Calpastatin from Bacteroidota, possibly only one domain of it, offered a binder a surface of mixed character. Greasy side chains (F131, P134, L135, L137, I140, I145 and M147) lay among acidic ones (E64, D125, E142 and E144), and several of them sat in loops whose backbone was open to hydrogen bonding. A partner had to cover the hydrophobic patches without leaving the charges and polar groups beside them unanswered. Structures and binding outcomes alike were computed from modelled interfaces, not measured, so whether any of these designs really binds is unknown.

Target sequence: MAYANNDLTRFLDAQNKLYLTAYSELQKGKKETHWMWFIFPQIKGLGKSTIAKYYALADLKEAEDFLNHPILAKHLIEICKVLLEYKTKSIEAILGELNARKLRSSMTLFSQTENADPIFQEILDVFFLGFSDPLTLAGIAEPEIAMAS

Starting binder, a 92-residue minibinder: MEKLEKLLKKLLEKYKEKKEKGEEPIYVRETLGKVTLTLGQNKGEFYLKVKKKRKIFVAFWDGKKSFKNLKEKPTLEKIKEVGEKLLKEVEK

This is the structural model for those sequences.
Amino acid sequence: MAYANNDLTRFLDAQNKLYLTAYSELQKGKKETHWMWFIFPQIKGLGKSTIAKYYALADLKEAEDFLNHPILAKHLIEICKVLLEYKTKSIEAILGELNARKLRSSMTLFSQTENADPIFQEILDVFFLGFSDPLTLAGIAEPEIAMAS
Amino acid sequence: MEKLEKLLKKLLEKYKEKKEKGEEPIYVRETLGKVTLTLGQNKGEFYLKVKKKRKIFVAFWDGKKSFKNLKEKPTLEKIKEVGEKLLKEVEK
Repeated sequence: MAYANNDLTRFLDAQNKLYLTAYSELQKGKKETHWMWFIFPQIKGLGKSTIAKYYALADLKEAEDFLNHPILAKHLIEICKVLLEYKTKSIEAILGELNARKLRSSMTLFSQTENADPIFQEILDVFFLGFSDPLTLAGIAEPEIAMAS
Repeated sequence: MEKLEKLLKKLLEKYKEKKEKGEEPIYVRETLGKVTLTLGQNKGEFYLKVKKKRKIFVAFWDGKKSFKNLKEKPTLEKIKEVGEKLLKEVEK
């Protein structure tokens, strides 16, 4: 058992403390406390703070590992379903402008995983008119040969 | 590769129509077999994505600074040129 090598443990530890709080706040239609980083993780390179880097996912593979974890996957799907109950409300009214951008980034990342649950794209369609986060796409894209432009 | 280049042309025609109508955000998608092309534009940000399974190639411009593989606001001619290059990469 490689206890020291389980990077997803950081999410389990944080969610064990705060997932029910996050779920309850979103059920009431308003985020009030701090939990975005470990409930809606982003690809590395977007956030600059220590906490953003700590919860950043390294690549598509770690995002797929997150979705293969029975607890983390269950929680992510459940909390996305709660958000979808507010289809007619502005996502900025629920999360605030900064955290709405974090949600778009997170949903873009998970929507690109192999065999992704369609709920991630549904969040993008409902709250962001389908528009993906281009910085997330750049962070997961294949390395490119330099383009002469 | 000829069918994929026609797919890119179809995508760009959709984009041009929405752009001329002043629509924003713009999000257009075309798929042929295992290849998906996506183009998004909103509030000065732009991306063109070519995906085949886990292979994802993206060209993007952030509206405020030139970095990554687009150094300036793209014209339709530049988008087509970049799209053709990305289609060749995804088929390798």

In the starting model, the binder met the target mainly with a four-stranded sheet, helped by nearby loops and its last helix. At the centre, Y47 on strand 3 lay against the target's F131, S132, P134 and L137 and hydrogen-bonded to S132. Around it, K49 and K51 reached the target's Q112, R54 paired with its E64 and E114, and I56, V58 and F60 on strand 4 covered its stretch from P134 to A141. V82, K85 and E89 on the helix met M147 and I145. Each round below tested one or more mutations against the best design so far, the baseline.

## Round 1: Y47P

Predicted affinity for Y47P: a decline from the baseline, plain in size. The starting design therefore stayed the baseline. Y47 sat mid-sheet on strand 3, where its ring covered the target's F131, P134 and L137 while its side chain hydrogen-bonded to S132, both side chain and backbone. With proline there, the model settled on no reliable arrangement, so no new contacts can be read. A likely reason is that proline has neither the aromatic ring nor the hydroxyl that served this half-greasy, half-polar spot.

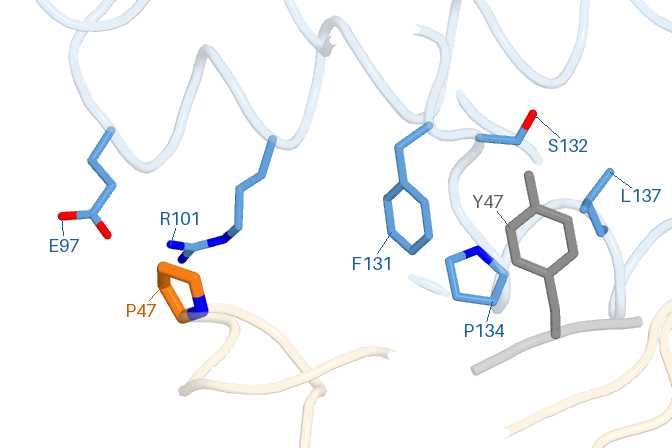
Y47P, with the old side chain in gray, the new one in orange and the target's E97, R101, F131, S132, P134 and L137 in blue; the variant is laid onto the earlier design's pose. Dashes in these pictures mark polar contacts in a single prediction; the text counts only contacts that most of the models share.

## Round 2: N42W

The predicted effect of N42W on binding was neutral, and the baseline did not change. N42, on strand 2, rested against the target's F131, and W42 did the same. Elsewhere, the binder's K78 gained a hydrogen bond to the backbone of the target's A148. Tryptophan offers far more aromatic surface than asparagine, yet F131 was the only residue either one met, which may be why the swap brought no predicted gain.

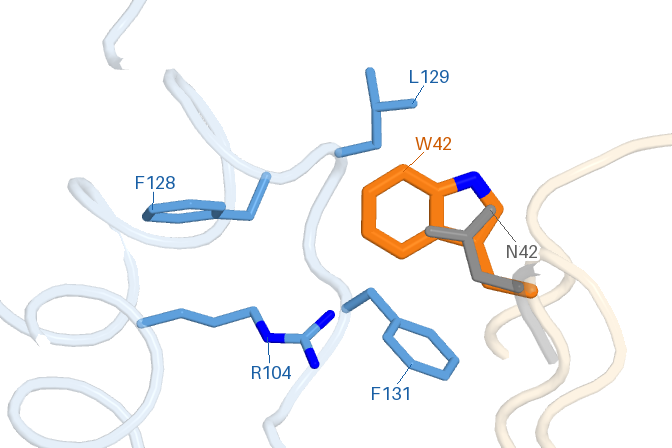
N42W beside the target's R104, F128, L129 and F131.

## Round 3: F60M

Predicted affinity after F60M stood above that of the baseline, by a plain margin, and the mutation was carried forward. F60, on strand 4, had covered the target's P134, L135 and A138. M60 kept P134 and A138 but let go of L135, and the neighbouring V58 lost its contact with L137. The contact list thus grew shorter and does not explain the gain. One possibility is that methionine, hydrophobic but more flexible than phenylalanine, fitted this greasy patch more easily.

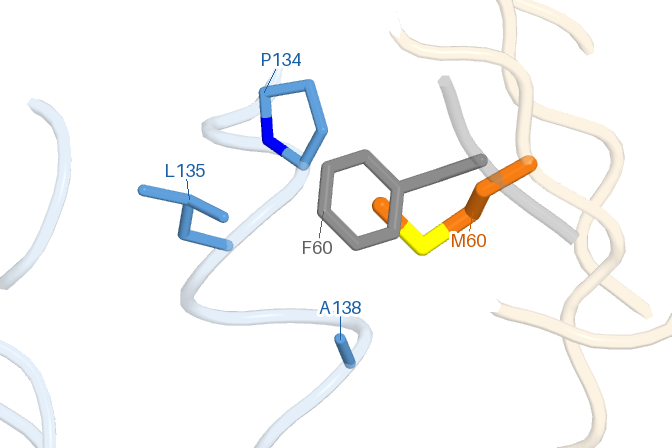
F60M beside the target's P134, L135 and A138.

## Round 4: P25N, G40I and K55I

It was the triple variant P25N, G40I and K55I whose binding was modelled here, and that binding was predicted to be far weaker than the baseline's. The F60M design stayed in place. P25, in the loop before strand 1, had lain against the target's L129. G40 on strand 2 and K55 on strand 4 had made only marginal contact, with F131 and E142 respectively. The variant gave no dependable interface, so the fate of each contact is unknown. K55I did remove a positive charge near an acidic residue, which may have contributed, but the three mutations cannot be separated.

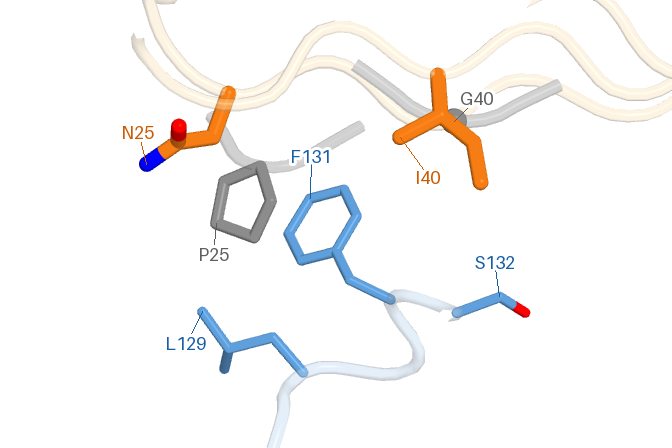
P25N and G40I beside the target's L129, F131 and S132.

## Round 5: R29Q, N42L and K68S

As far as binding the target goes, R29Q, N42L and K68S together were predicted to be strongly detrimental, and the baseline held. R29 on strand 1 had grazed the target's Q121, and N42 had rested on F131. K68, in the loop after strand 4, had skimmed A138, A141, E142, P143 and E144. Once more the model found no trustworthy interface. Two of the three mutations removed positive charge, and K68 had lain near two acidic residues, so weaker electrostatic attraction is a reasonable suspicion, though the round does not isolate it.

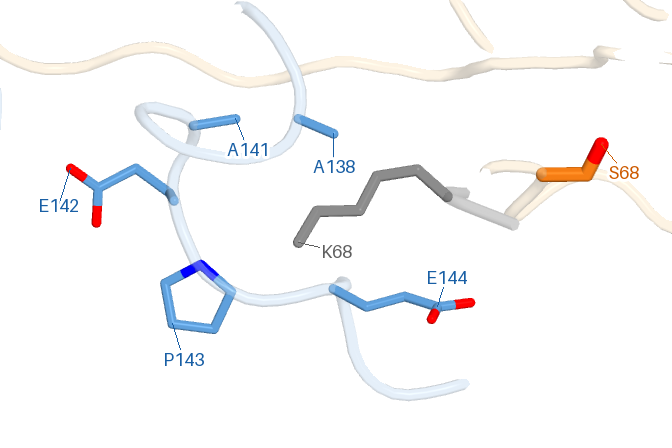
K68S beside the target's A138, A141, E142, P143 and E144, with the variant laid onto the earlier design's pose.

## Round 6: I26H, Y27H and K68R

I26H, Y27H and K68R together appeared, by prediction, to improve binding to the target plainly, and all three were carried forward. I26, in the loop before strand 1, had only brushed F131, whereas H26 lay against L129. Y27, at the start of strand 1, had rested on G130; H27 kept that contact and added a hydrogen bond to G130's backbone. R68 held on to E144 and hydrogen-bonded to the backbone of E142, where K68 had made only loose contact. There were losses too: P25 left L129, and R54 gave up its salt bridge with E114. The new polar contacts probably helped, but the round cannot say which mutation mattered most.

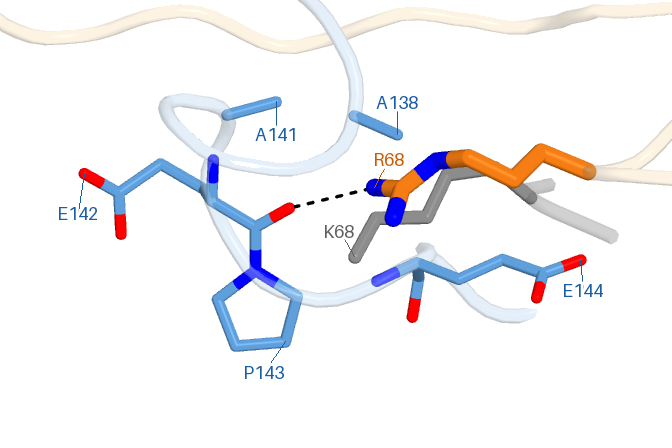
K68R beside the target's A138, A141, E142, P143 and E144.

## Round 7: Q41W

Predicted affinity for Q41W: an improvement over the baseline, again a plain one, so W41 was carried forward. The residue itself, on strand 2, hardly changed its dealings with the target, since glutamine and tryptophan alike only skirted F131. The differences appeared in the loop before strand 1. There E24 came to rest on L129, P25 met D125, and the backbone of H26 paired with that of L129, while K51 lost some of its contact with Q112. The direct contacts of W41 do not explain the gain; it may have come through the resettled loop.

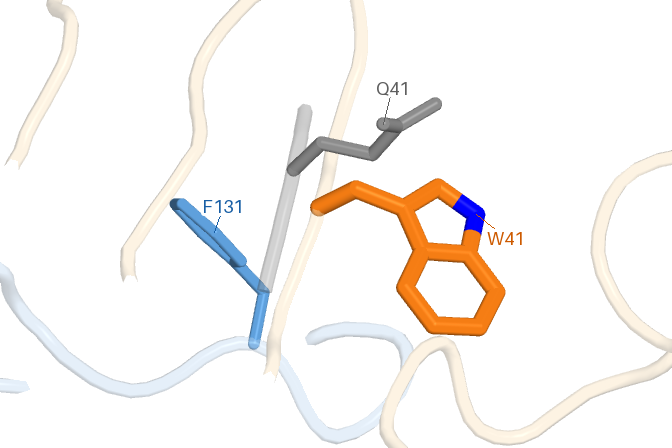
Q41W beside the target's F131.

## Round 8: E45I, R68N and L86G

The predicted effect of E45I, R68N and L86G on binding was strongly negative, and the baseline was kept. E45 on strand 3 had lain against F131, and L86 on the last helix against I145. R68 had contacted A138 and E144 and hydrogen-bonded to the backbone of E142. No interface could be relied on afterwards. R68N took a positive charge away from an acidic stretch, and L86G stripped a greasy side chain from a greasy contact; either could have hurt, and the round does not tell them apart.

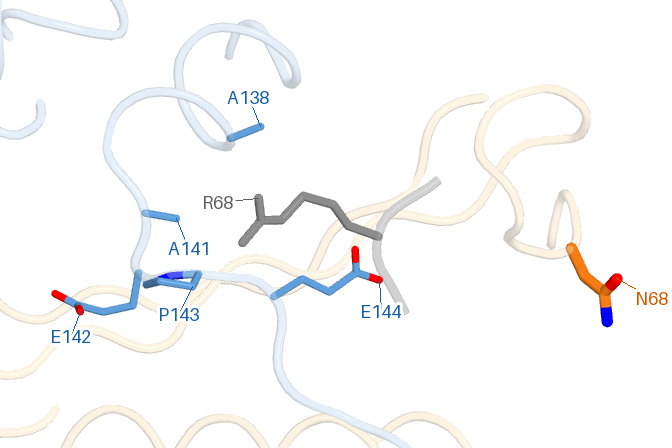
R68N beside the target's A138, A141, E142, P143 and E144, with the variant laid onto the earlier design's pose.

## Round 9: Y47W, K55S and M60Q

Predicted affinity after Y47W, K55S and M60Q stood far below that of the baseline, which remained as it was. Y47 had covered F131, S132 and L137 and hydrogen-bonded to S132. K55 had lain along E142, and M60 had sat against P134, L137 and A138. The model offered no firm pose for the variant. M60Q put a polar group into a hydrophobic patch, a plausible cost, but the blame cannot be assigned within the set.

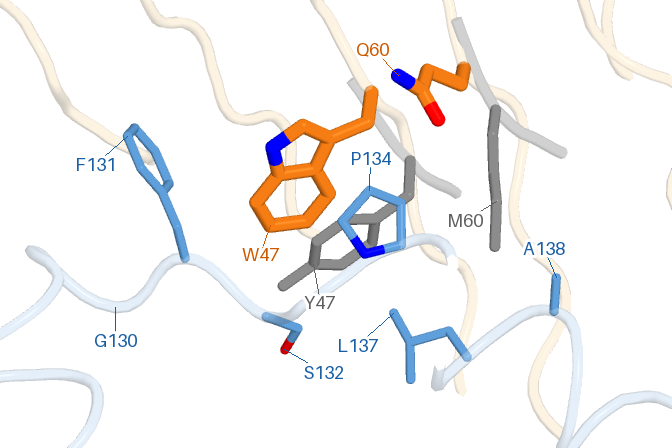
Y47W and M60Q beside the target's G130, F131, S132, P134, L137 and A138.

## Round 10: F46N

It was the F46N variant whose binding was modelled here, and that binding was predicted to be far weaker than the baseline's. The baseline carried on unchanged. F46, on strand 3, had made only glancing contact with F131, while its neighbours E45 and Y47 met the target more fully. With N46 the interface could not be placed reliably. So slight a contact does not account for so large a loss. Perhaps the big hydrophobic ring mattered more to the binder's own packing, which a small polar side chain would not support.

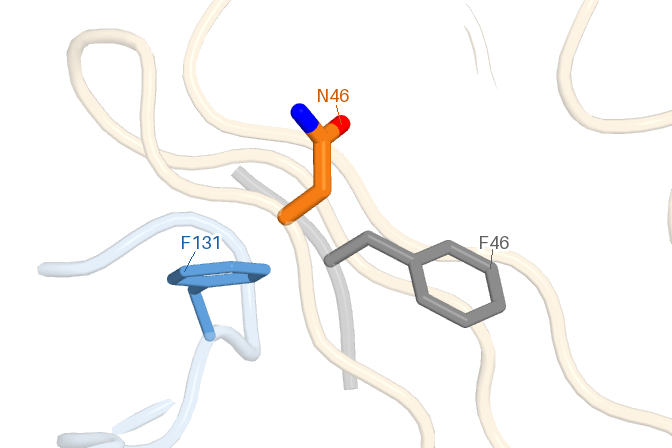
F46N beside the target's F131.

## Round 11: Y47L

As far as binding the target goes, Y47L was predicted to be strongly detrimental, and Y47 was retained. This time the new contacts could be read. L47 still lay against F131 and L137, but contact with S132 was gone, including both hydrogen bonds. The loop before strand 1 shifted as well: E24 left L129, P25 swapped D125 for L129, and H26 lost its backbone pairing with L129. K51 regained contact with Q112, and R68 gained a hydrogen bond to the backbone of A138. Leucine is greasy but cannot hydrogen-bond through its side chain, which probably explains part of the loss.

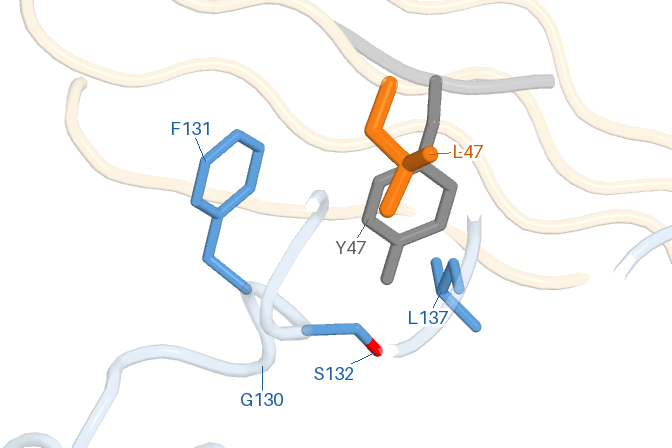
Y47L beside the target's G130, F131, S132 and L137.

## Round 12: K51I, N69D and V82H

K51I, N69D and V82H together appeared, by prediction, to impair binding to the target severely, so the baseline stood. K51 on strand 3 had hydrogen-bonded to the backbone of Q112, and V82 on the last helix had lain against M147. N69, in the loop after strand 4, was the busiest of the three: it hydrogen-bonded to E144 through both backbone and side chain, and its side chain also reached the backbone of I145. No settled interface emerged. N69D set a negative charge beside E144, where repulsion would be expected, though the other two mutations may have contributed.

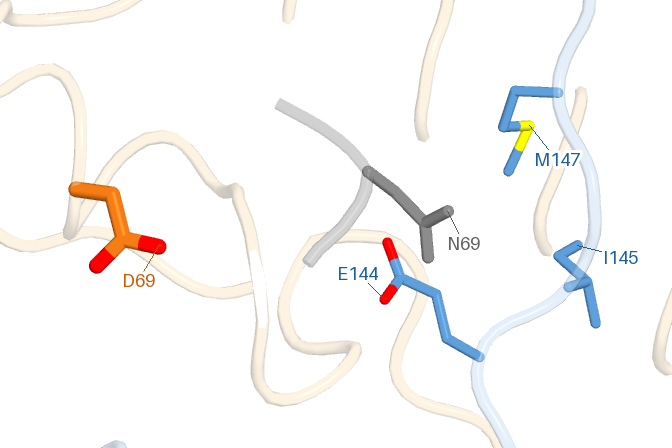
N69D beside the target's E144, I145 and M147, with the variant laid onto the earlier design's pose.

## Round 13: P25R, R54Y and F67Y

Predicted affinity for P25R, R54Y and F67Y: a decline from the baseline, plain rather than large, and none of the three was kept. R25 added a salt bridge to the contact P25 already had with D125, and R29 gained a hydrogen bond to Q121. Against that, Y54 lost the salt bridge R54 had made with E64, and Y67 no longer held P134 and L135 steadily. E24 and K55 also lost their contacts with L129 and E142, and H27 traded its hydrogen bond to D125 for one to the backbone of G130. Tyrosine carries no positive charge to answer E64, a likely part of the cost.

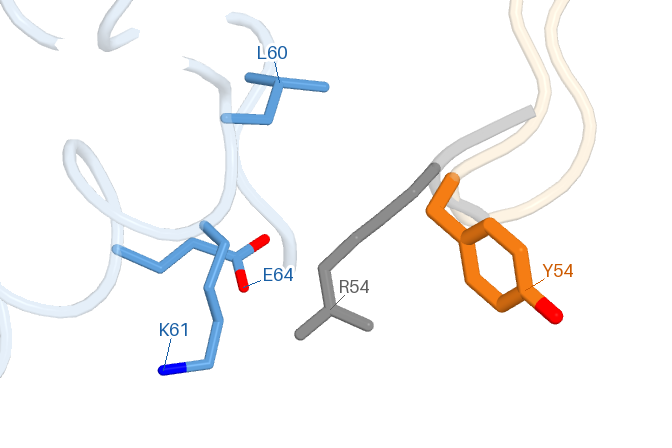
R54Y beside the target's L60, K61 and E64.

## Round 14: E45N

The predicted effect of E45N on binding was neutral, and the baseline stayed. E45 had lain against F131, and N45 did the same. The starting design's salt bridge between E45 and the target's R104 was already absent from this baseline, so asparagine had no charge pairing to give up, which fits the flat result.

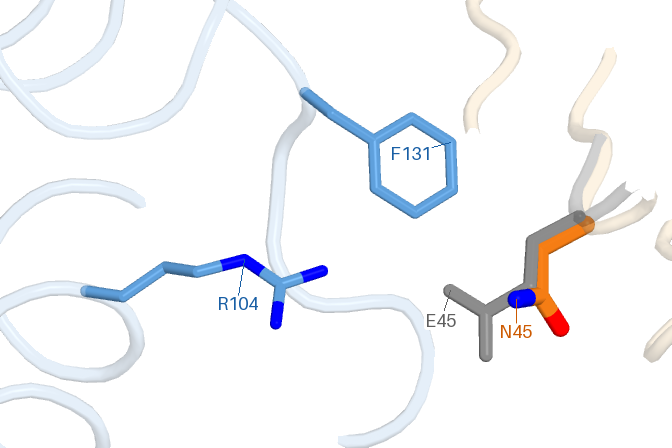
E45N beside the target's R104 and F131.

## Round 15: F67Y

Predicted affinity after F67Y stood level with that of the baseline, so F67 was left in place. In the loop after strand 4, F67 had covered P134 and L135; Y67 kept only L135. Tyrosine retains the aromatic ring, which may be why so little changed. The result also suggests that the decline in round 13 owed more to P25R, R54Y or the combination than to F67Y alone.

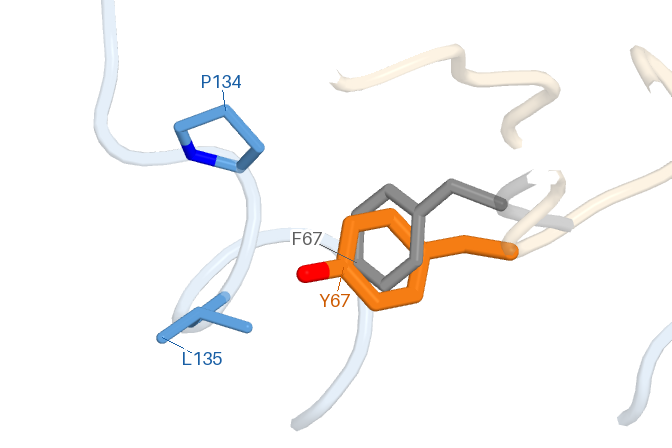
F67Y beside the target's P134 and L135.

The best design was thus the one reached in round 7, carrying I26H, Y27H, Q41W, F60M and K68R. It was predicted to bind far better than the starting design, through a confidently modelled interface.

Final binder: MEKLEKLLKKLLEKYKEKKEKGEEPHHVRETLGKVTLTLGWNKGEFYLKVKKKRKIFVAMWDGKKSFRNLKEKPTLEKIKEVGEKLLKEVEK

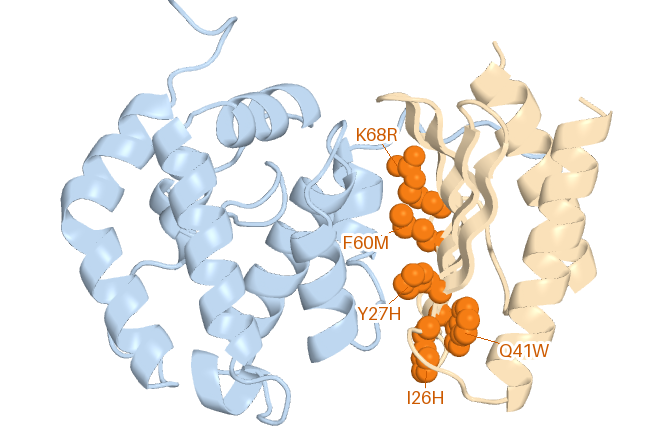
The whole final complex, with the target in pale blue, the binder in pale orange and the side chains that differ from the start shown as orange spheres.

## What this target wants from a binder

The predictions favor a tyrosine at position 47, able to cover the target's F131 and L137 while hydrogen-bonding to S132. Leucine alone there brought a large predicted loss and proline a plain one; tryptophan failed only in company, so it remains less certain. Position 60, facing P134 and A138, favored a flexible hydrophobic side chain, methionine over phenylalanine, and glutamine is doubtful. An aromatic residue suited position 67, with phenylalanine and tyrosine about equal.

Facing the acidic residues, the predictions favor positive charge: arginine at 68 near E142 and E144, and arginine at 54 for E64. Asparagine at 69 served E144 and I145 well, and an added acid there looks risky. These three lessons rest on grouped mutations and are correspondingly tentative, as is the value of histidine at 26 and 27 beside L129 and G130.

Some positions mattered for reasons the contacts do not show. Tryptophan at 41 and phenylalanine at 46 were both favored despite hardly meeting the target, so a weak contact is no licence to mutate freely. Positions 42 and 45, by contrast, tolerated N42W and E45N, which makes them poor places to look for large gains. Above all, the predictions warn against giving up hydrogen bonds at the centre of the interface for greasy surface alone.